# A minibinder against a Bacillota nucleoside 2-deoxyribosyltransferase domain protein

An arginine stood out in the middle of this site, a charged side chain among the aliphatic and aromatic residues of a largely helical surface. The target was a nucleoside 2-deoxyribosyltransferase domain-containing protein from Bacillota, and the binder had 64 residues, with a long loop leading into two helices.

Target sequence: MNVKFSDQELYLDANSIFLAGPTMRNSTFSKSWRKKACMILEEFKFDGTVYVPEYYSNKEFEDDAYINQTKWEWECLDIAGVIVFWVPRQMKDMPALTTNIEFGRYLTKKKDSVILGYPRYTEKMKYMDLLYRTETGRIPETTLGGTLKNAVSQLDYLNE

Starting binder: MSSISEGSPFSGFRLSDHPEIREYQIRSLEALLALMKKHGGKLPEFEQMRRDLEEFLAEERARQ

A model of the two together, with the target as the first chain:
């Protein structure tokens, strides 16, 4: 499994899963839900690329870093075989604007590559849930593990 | 005058000041809005989210 972070050089691989979703403010990768996601994908023996839109190093965020990270994300989202949207419950501490932007774009552009999951009783998910179900015919998973299992299965389907 | 509801996922946010990133964000939110309109009217909170997104986009365009 090849894990790529947004502070690393661009690496384009269509056999890949992009881990989209909100990030806790002032969080590091070691405390991120995306670290757990990578561990689960290793347990599944996923052998492709995992795009993690977080810094691996603990760098300060500057304007050039913002532009560079954003362009890195655009390139990886466009090439990714599957885009996982995982929306954890505590959205007030995890700004959701970027997640909504990405969801609208990629549900329109490549809906078969979009996999959604969020825990039960997550507030304000009814519109994303409705859009996902009606556009893709799939039902959102309620666990991170279930969401990632669907992502691997969908990537295998699309690679056929 | 903002009609964005309290607790909206758009409340308190601004689009990027970088023109290229801002344009990407606007076009992406317009795609989301189109999906909302295509499936609109099914849930009251969904209609409020659609109205909030429309108001957010209107406010952000006015700032240019």
């Amino acid at each position: 499994m090849n894990v790529k972070f947004s502070d690393q050089e661009l690496y384009l691989d269509a056999n890949s899963i992009f881990l989209a979703g909100p990030t806790m403010r002032n969080s590091t990768f070691s405390k991120s839900w995306r670290k757990k996601a990578c561990m689960i994908l290793e347990e599944f023996k996923f052998d492709g690329t995992v795009y993690v839109p977080e810094y691996y190093s603990n760098k300060e965020f500057e304007d050039d870093a913002y532009i560079n990270q954003t362009k890195w994300e655009w390139e990886c989202l466009d090439i990714a075989g599957v885009i996982v949207f995982w929306v954890p419950r505590q959205m007030k501490d995890m700004p959701a604007l970027t997640t909504n932007i990405e969801f609208g774009r990629y549900l329109t552009k490549k809906k078969d590559s979009v996999i959604l999951g969020y825990p039960r009783y997550t507030e304000k998910m009814k519109y994303m849930d409705l859009l996902y179900r009606t556009e893709t015919g799939r039902i959102p998973e309620t666990t991170l593990g279930g969401t990632l299992k669907n992502a691997v299965s969908q990537l295998d389907y699309l690679n056929e | 005058m903002s009609s964005i509801s309290e607790g909206s996922p758009f409340s308190g946010f601004r689009l990027s000041d970088h023109p290229e990133i801002r344009e990407y964000q606007i076009r992406s939110l317009e795609a989301l809005l189109a999906l909302m309109k295509k499936h609109g009217g099914k849930l009251p909170e969904f209609e409020q989210m659609r109205r909030d997104l429309e108001e957010f986009l209107a406010e952000e365009r006015a700032r240019q």

Every structure here, and every gain, loss or tie in binding, was computed rather than measured. Each candidate was made from the best design so far, the reference, and compared with it.

## Arg105 and the binder's loop

For the S28A variant, we expected weaker binding than the reference's. Ser28, in the binder's first helix, lay against the target's Ile101 and Arg105 and hydrogen-bonded to the arginine. Alanine kept the packing but lacked the hydroxyl, so the missing bond was the likely cost.

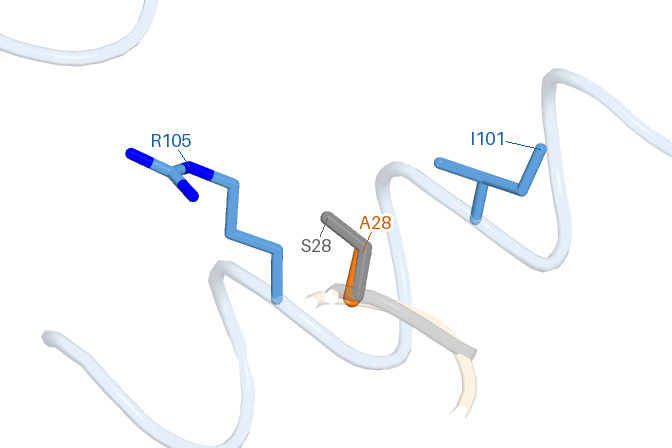
S28A beside Ile101 and Arg105, with the old side chain gray, the new one orange and target residues blue. Each close-up shows one of several predicted models, with close polar atoms joined by dashes; the text goes by what most predictions agree on, which may be fewer bonds.

The next candidate, R14W, was predicted to be a looser binder. Arginine at this loop position only grazed the target's Leu97, and tryptophan did no more. The binder's Pro9 reached target Tyr127, but its Phe56 left Leu97, suggesting that the ring disturbed its surroundings without finding a surface of its own.

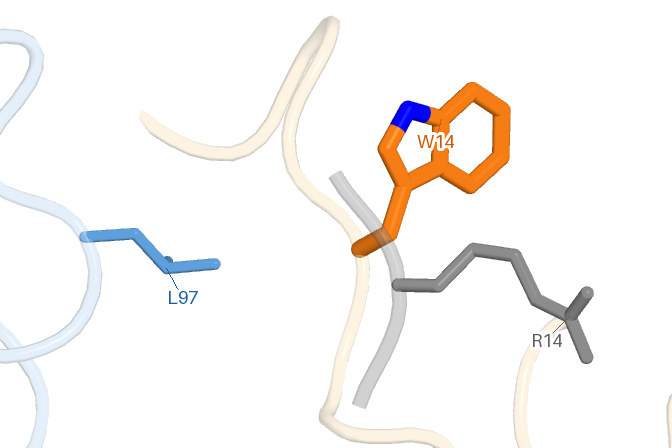
R14W near the target's Leu97.

With G7D, the computed affinity held about steady. Loop residue Gly7 brushed the target's Lys124, and aspartate brushed both that and Tyr127. The binder's Pro9 gained contact with Asn100 while its Glu45 lost a salt bridge to Lys126, perhaps an even trade. Glycine stayed.

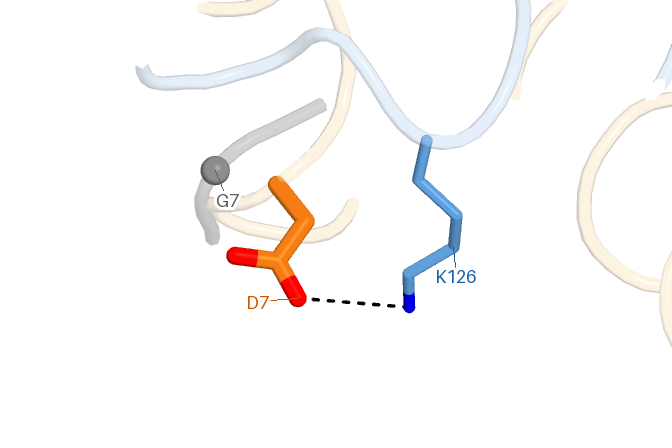
G7D with the target's Lys126, the old binder laid onto the new pose.

## The two ends of the first helix

The L35F change hurt predicted binding. Leu35, late in the first helix, rested against the target's Leu107 and Glu135. Phenylalanine exchanged Leu107 for Thr108, and the binder shifted, losing contacts with Leu97, Trp74 and Ile101. The ring was probably too bulky to sit where leucine had.

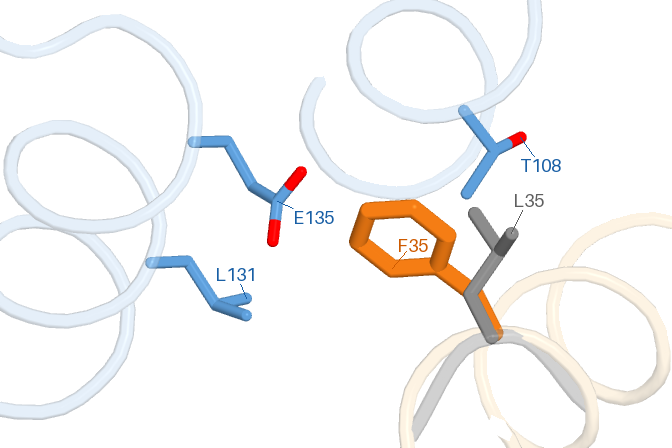
L35F among target Thr108, Leu131 and Glu135, the old binder laid onto the new pose.

For I21N, we expected far weaker binding. Near the start of the same helix, Ile21 nestled among the target's Tyr66, Ile67, Thr70 and Trp74. With asparagine, the binder could not be placed reliably. A polar amide presumably made a poor substitute for hydrocarbon in this largely greasy pocket.

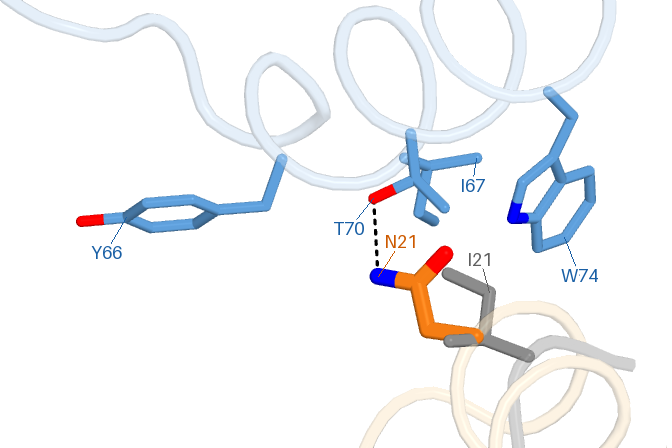
I21N with the target's Tyr66, Ile67, Thr70 and Trp74.

## The Tyr127 and Leu131 patch

F46L gave a tighter binder in the prediction and became the reference. Phe46, in the second helix, had touched the target's Leu131, whereas leucine reached Tyr127 and Leu130 as well. The smaller, branched side chain seemed to fit this hydrophobic patch more closely. The binder's loop also adjusted, with Pro9 meeting Met94 and Phe10 moving from Leu97 to Asn100.

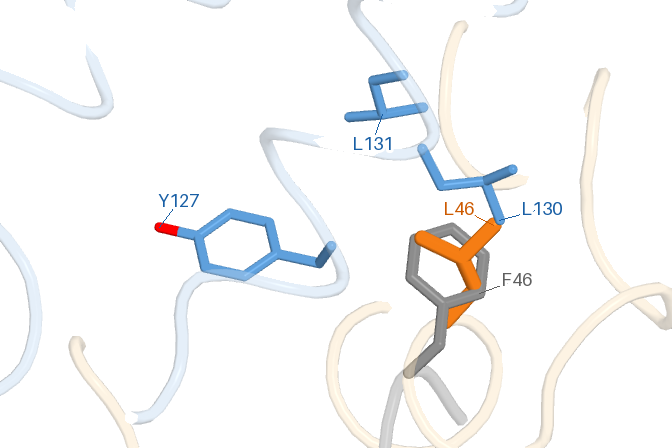
F46L against the target's Tyr127, Leu130 and Leu131.

With M36L, the modelled affinity improved, and this mutation was carried forward alongside F46L. Met36, in the first helix, had leaned on the target's Tyr127; leucine only skimmed Tyr127 and Leu131, although the binder's Phe10 regained Leu97. Leucine's own contacts did not explain the gain, which may have come from better packing within the binder.

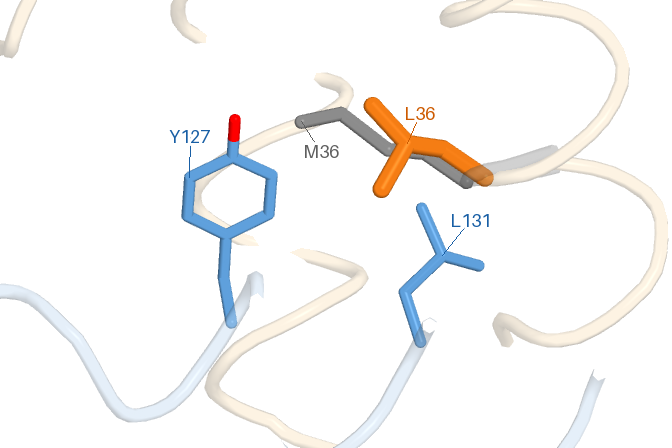
M36L near the target's Tyr127 and Leu131.

## Around Ile101 and Leu97

The S28D change badly hurt predicted binding. Aspartate might have seemed a natural partner for the target's Arg105, but where serine had hydrogen-bonded, it left no dependable model of the complex. The position also abutted target Ile101, and burying a carboxylate there probably cost more than the arginine could repay.

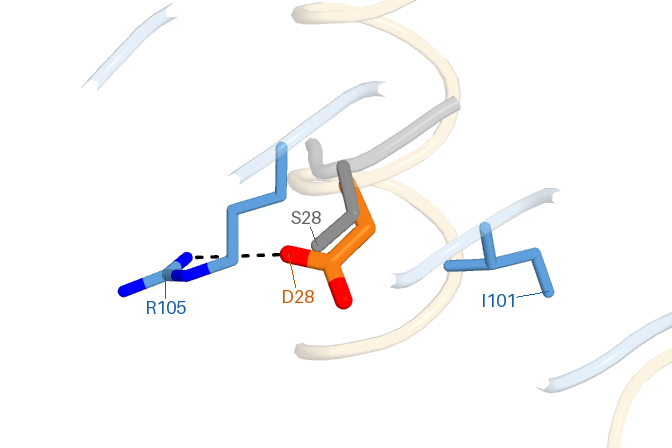
S28D beside the target's Ile101 and Arg105.

For L15F, we expected much weaker binding. Leu15, in the loop, lightly touched the target's Leu97, and phenylalanine made no lasting contact. The binder gained contacts from Phe13 to Ile101 and from the Ala31 backbone to Thr108, but lost Tyr24's hydrogen bond to Arg105, Gln25's contact with Ile101 and Phe56's with Leu97. Such scattered changes suggested that leucine helped position the loop against the helices.

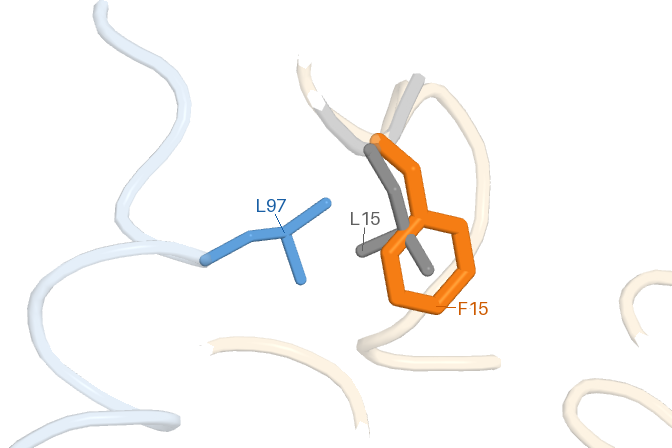
L15F near the target's Leu97.

Q25M came out as a looser binder in the calculation. Glutamine and methionine both lay against the target's Ile101 from the first helix, so a more hydrophobic side chain bought nothing here. The contacts offered no explanation for the decline.

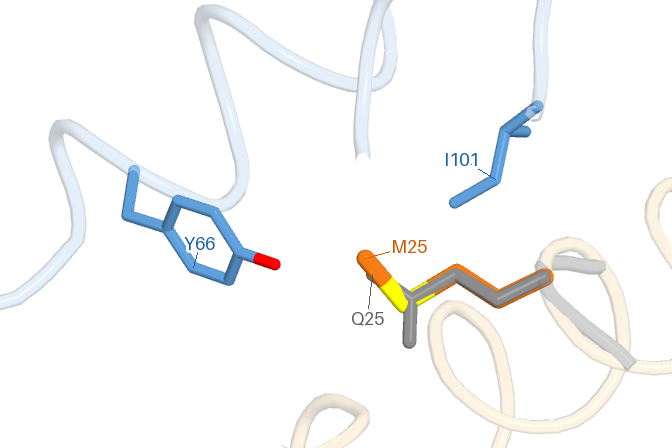
Q25M with the target's Tyr66 and Ile101.

## Leu130 and Thr108

With L46Y, the predicted affinity fell sharply. Tyrosine kept leucine's contacts with the target's Leu130 and Leu131 and added hydrogen bonds to Thr134 and the Leu130 backbone, but gave up Tyr127. Phenylalanine had missed Tyr127 too, so aromatic rings apparently fitted this spot less well, and the hydroxyl's new bonds did not compensate.

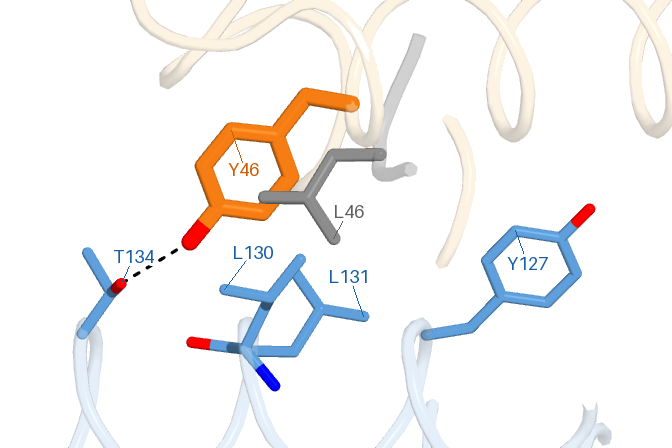
L46Y among the target's Tyr127, Leu130, Leu131 and Thr134.

The A31N change was roughly neutral for computed binding, and alanine was kept. Both side chains met the target's Thr108 from the first helix. Elsewhere, new contacts with target Tyr66, Ile101 and Met94 came with the loss of Tyr24's hydrogen bond to Tyr106 and Ser28's packing against Arg105. The position seemed to have room for an amide but little use for it.

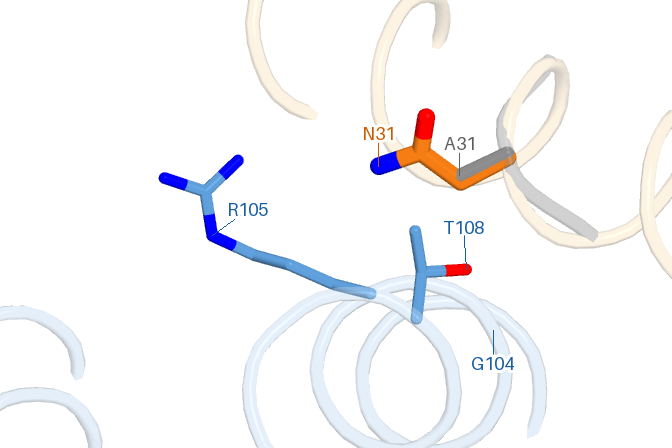
A31N near the target's Gly104, Arg105 and Thr108.

## From Leu97 across to Glu135

For L29F, we expected binding far below the reference's. Phenylalanine touched the target's Ile101 from the first helix, as leucine had, and the binder's Phe13 joined it there. However, Ser16 lost its hydrogen bond to target Tyr66 and Phe56 left Leu97, as though the ring had crowded its neighbors.

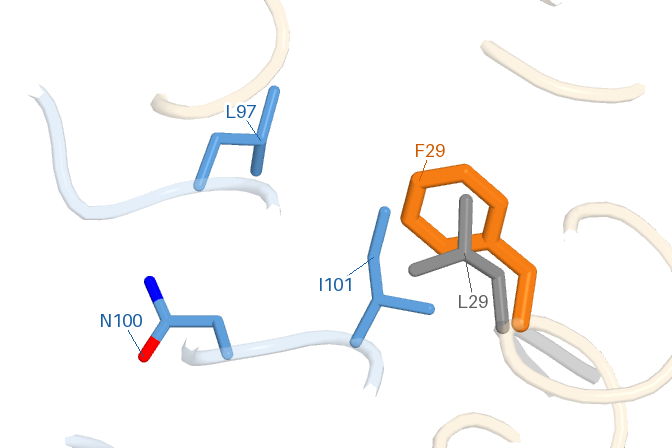
L29F with the target's Leu97, Asn100 and Ile101.

F10H yielded a looser binder in the model. Phe10, in the loop, had covered the target's Leu97, while histidine found no consistent partner. The binder shifted and its Phe56 also came off Leu97. A more polar ring was probably a poor match for that aliphatic side chain.

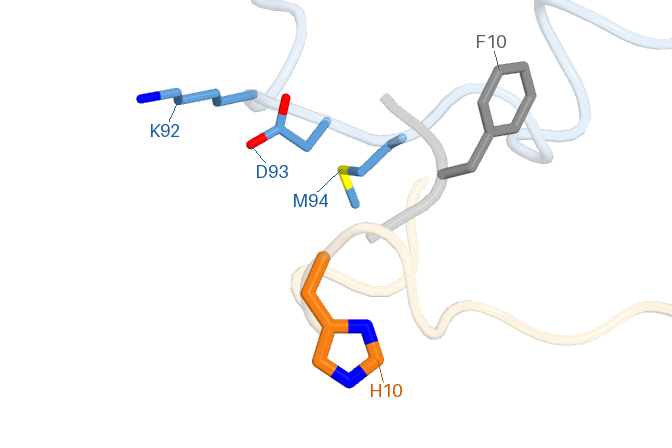
F10H with target Lys92, Asp93 and Met94, the old binder laid onto the new pose.

With S28E, the computed affinity dropped steeply. As with aspartate, no trustworthy pose emerged to replace serine's fit against the target's Ile101 and Arg105. Extra reach did not rescue the carboxylate. Together with the milder loss for alanine, this pointed to a tight space suited to a small, uncharged hydrogen-bonding group.

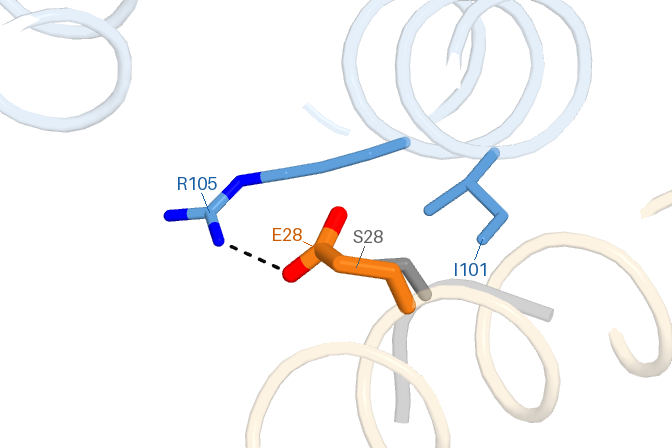
S28E beside the target's Ile101 and Arg105.

The L35N change severely hurt predicted binding. In this reference, Leu35 contacted the target's Leu107, Leu131 and Glu135. Asparagine hydrogen-bonded to Glu135 but abandoned both leucines, and the binder lost Lys38's salt bridge to Glu135 along with contacts at Leu97 and Ile101. Given the phenylalanine result, the position seemed to need both leucine's hydrophobicity and its size.

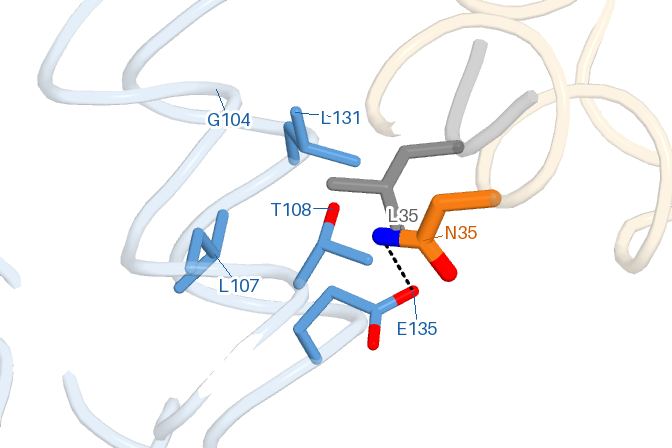
L35N among the target's Gly104, Leu107, Thr108, Leu131 and Glu135.

For L29Y, we expected greatly weakened binding. Tyrosine extended beyond leucine's contact with target Ile101 to Leu97 and Asn100, and hydrogen-bonded to the Leu97 backbone. Yet the binder's Phe10 and Phe56 both left Leu97, and its Tyr24 lost the bond to Tyr106. As with phenylalanine, the ring appeared to displace useful packing.

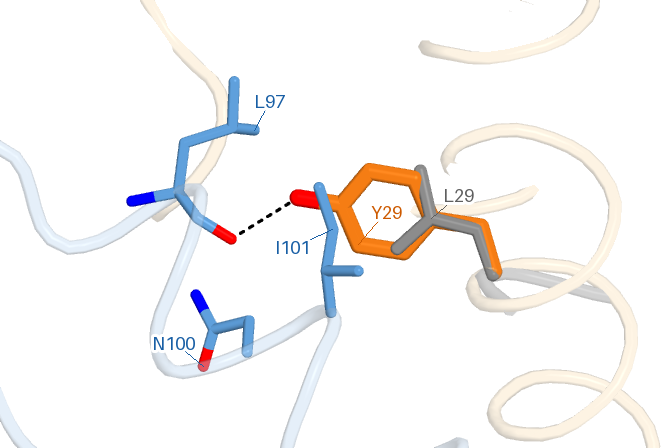
L29Y against the target's Leu97, Asn100 and Ile101.

F56I was modelled as a looser binder. From the second helix, Phe56 had reached the target's Leu97, and the shorter isoleucine apparently could not. The binder's Pro9 gained contacts with Asn100 and Tyr127, but its Phe10 left Leu97, Ser16 lost its bond to Tyr66, and Glu20 slipped off Trp74.

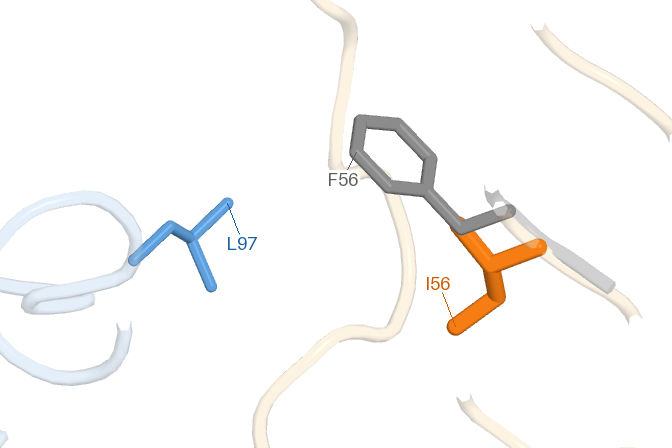
F56I near the target's Leu97.

## The interface as a whole

The best design was M36L/F46L, which was predicted to bind far better than the start and had a confidently modelled interface.

Final binder: MSSISEGSPFSGFRLSDHPEIREYQIRSLEALLALLKKHGGKLPELEQMRRDLEEFLAEERARQ

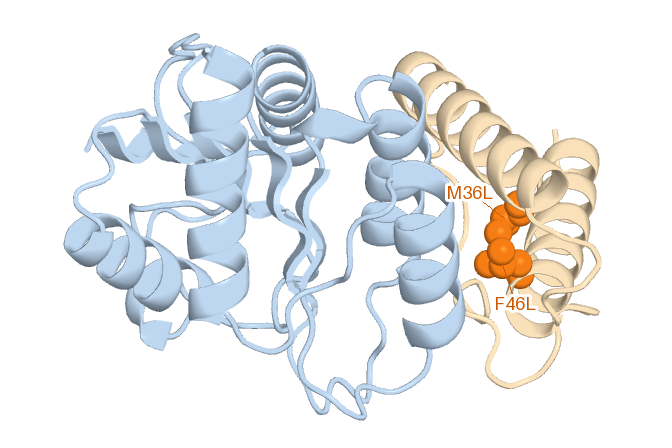
The final complex, with the target pale blue, the binder pale orange and the side chains that differ from the start as orange spheres.

The predictions favored aliphatic side chains of moderate size at the main hydrophobic sites: binder Ile21 in the target pocket formed by Tyr66, Ile67, Thr70 and Trp74, Leu29 on Ile101, Leu35 against Leu107 and Leu131, and Leu46 across Tyr127, Leu130 and Leu131. Leucine was also preferred at binder positions 15 and 36, despite scant target contact. The target's Leu97 was best served by phenylalanines at 10 and 56, and its Arg105 by a small hydroxyl at 28, with glutamine preferred to methionine nearby at 25. The binder's Glu20 and Lys38 supplied flanking salt bridges to Lys71 and Glu135, though neither was mutated.

Binder positions 7 and 31 tolerated the polar replacements tried. The predictions argued against acids at 28, asparagine at 21 or 35, and aromatic rings at 14, 15, 29, 35 or 46. On this target, a new hydrogen bond did not appear to be worth the loss of well-fitted hydrophobic packing.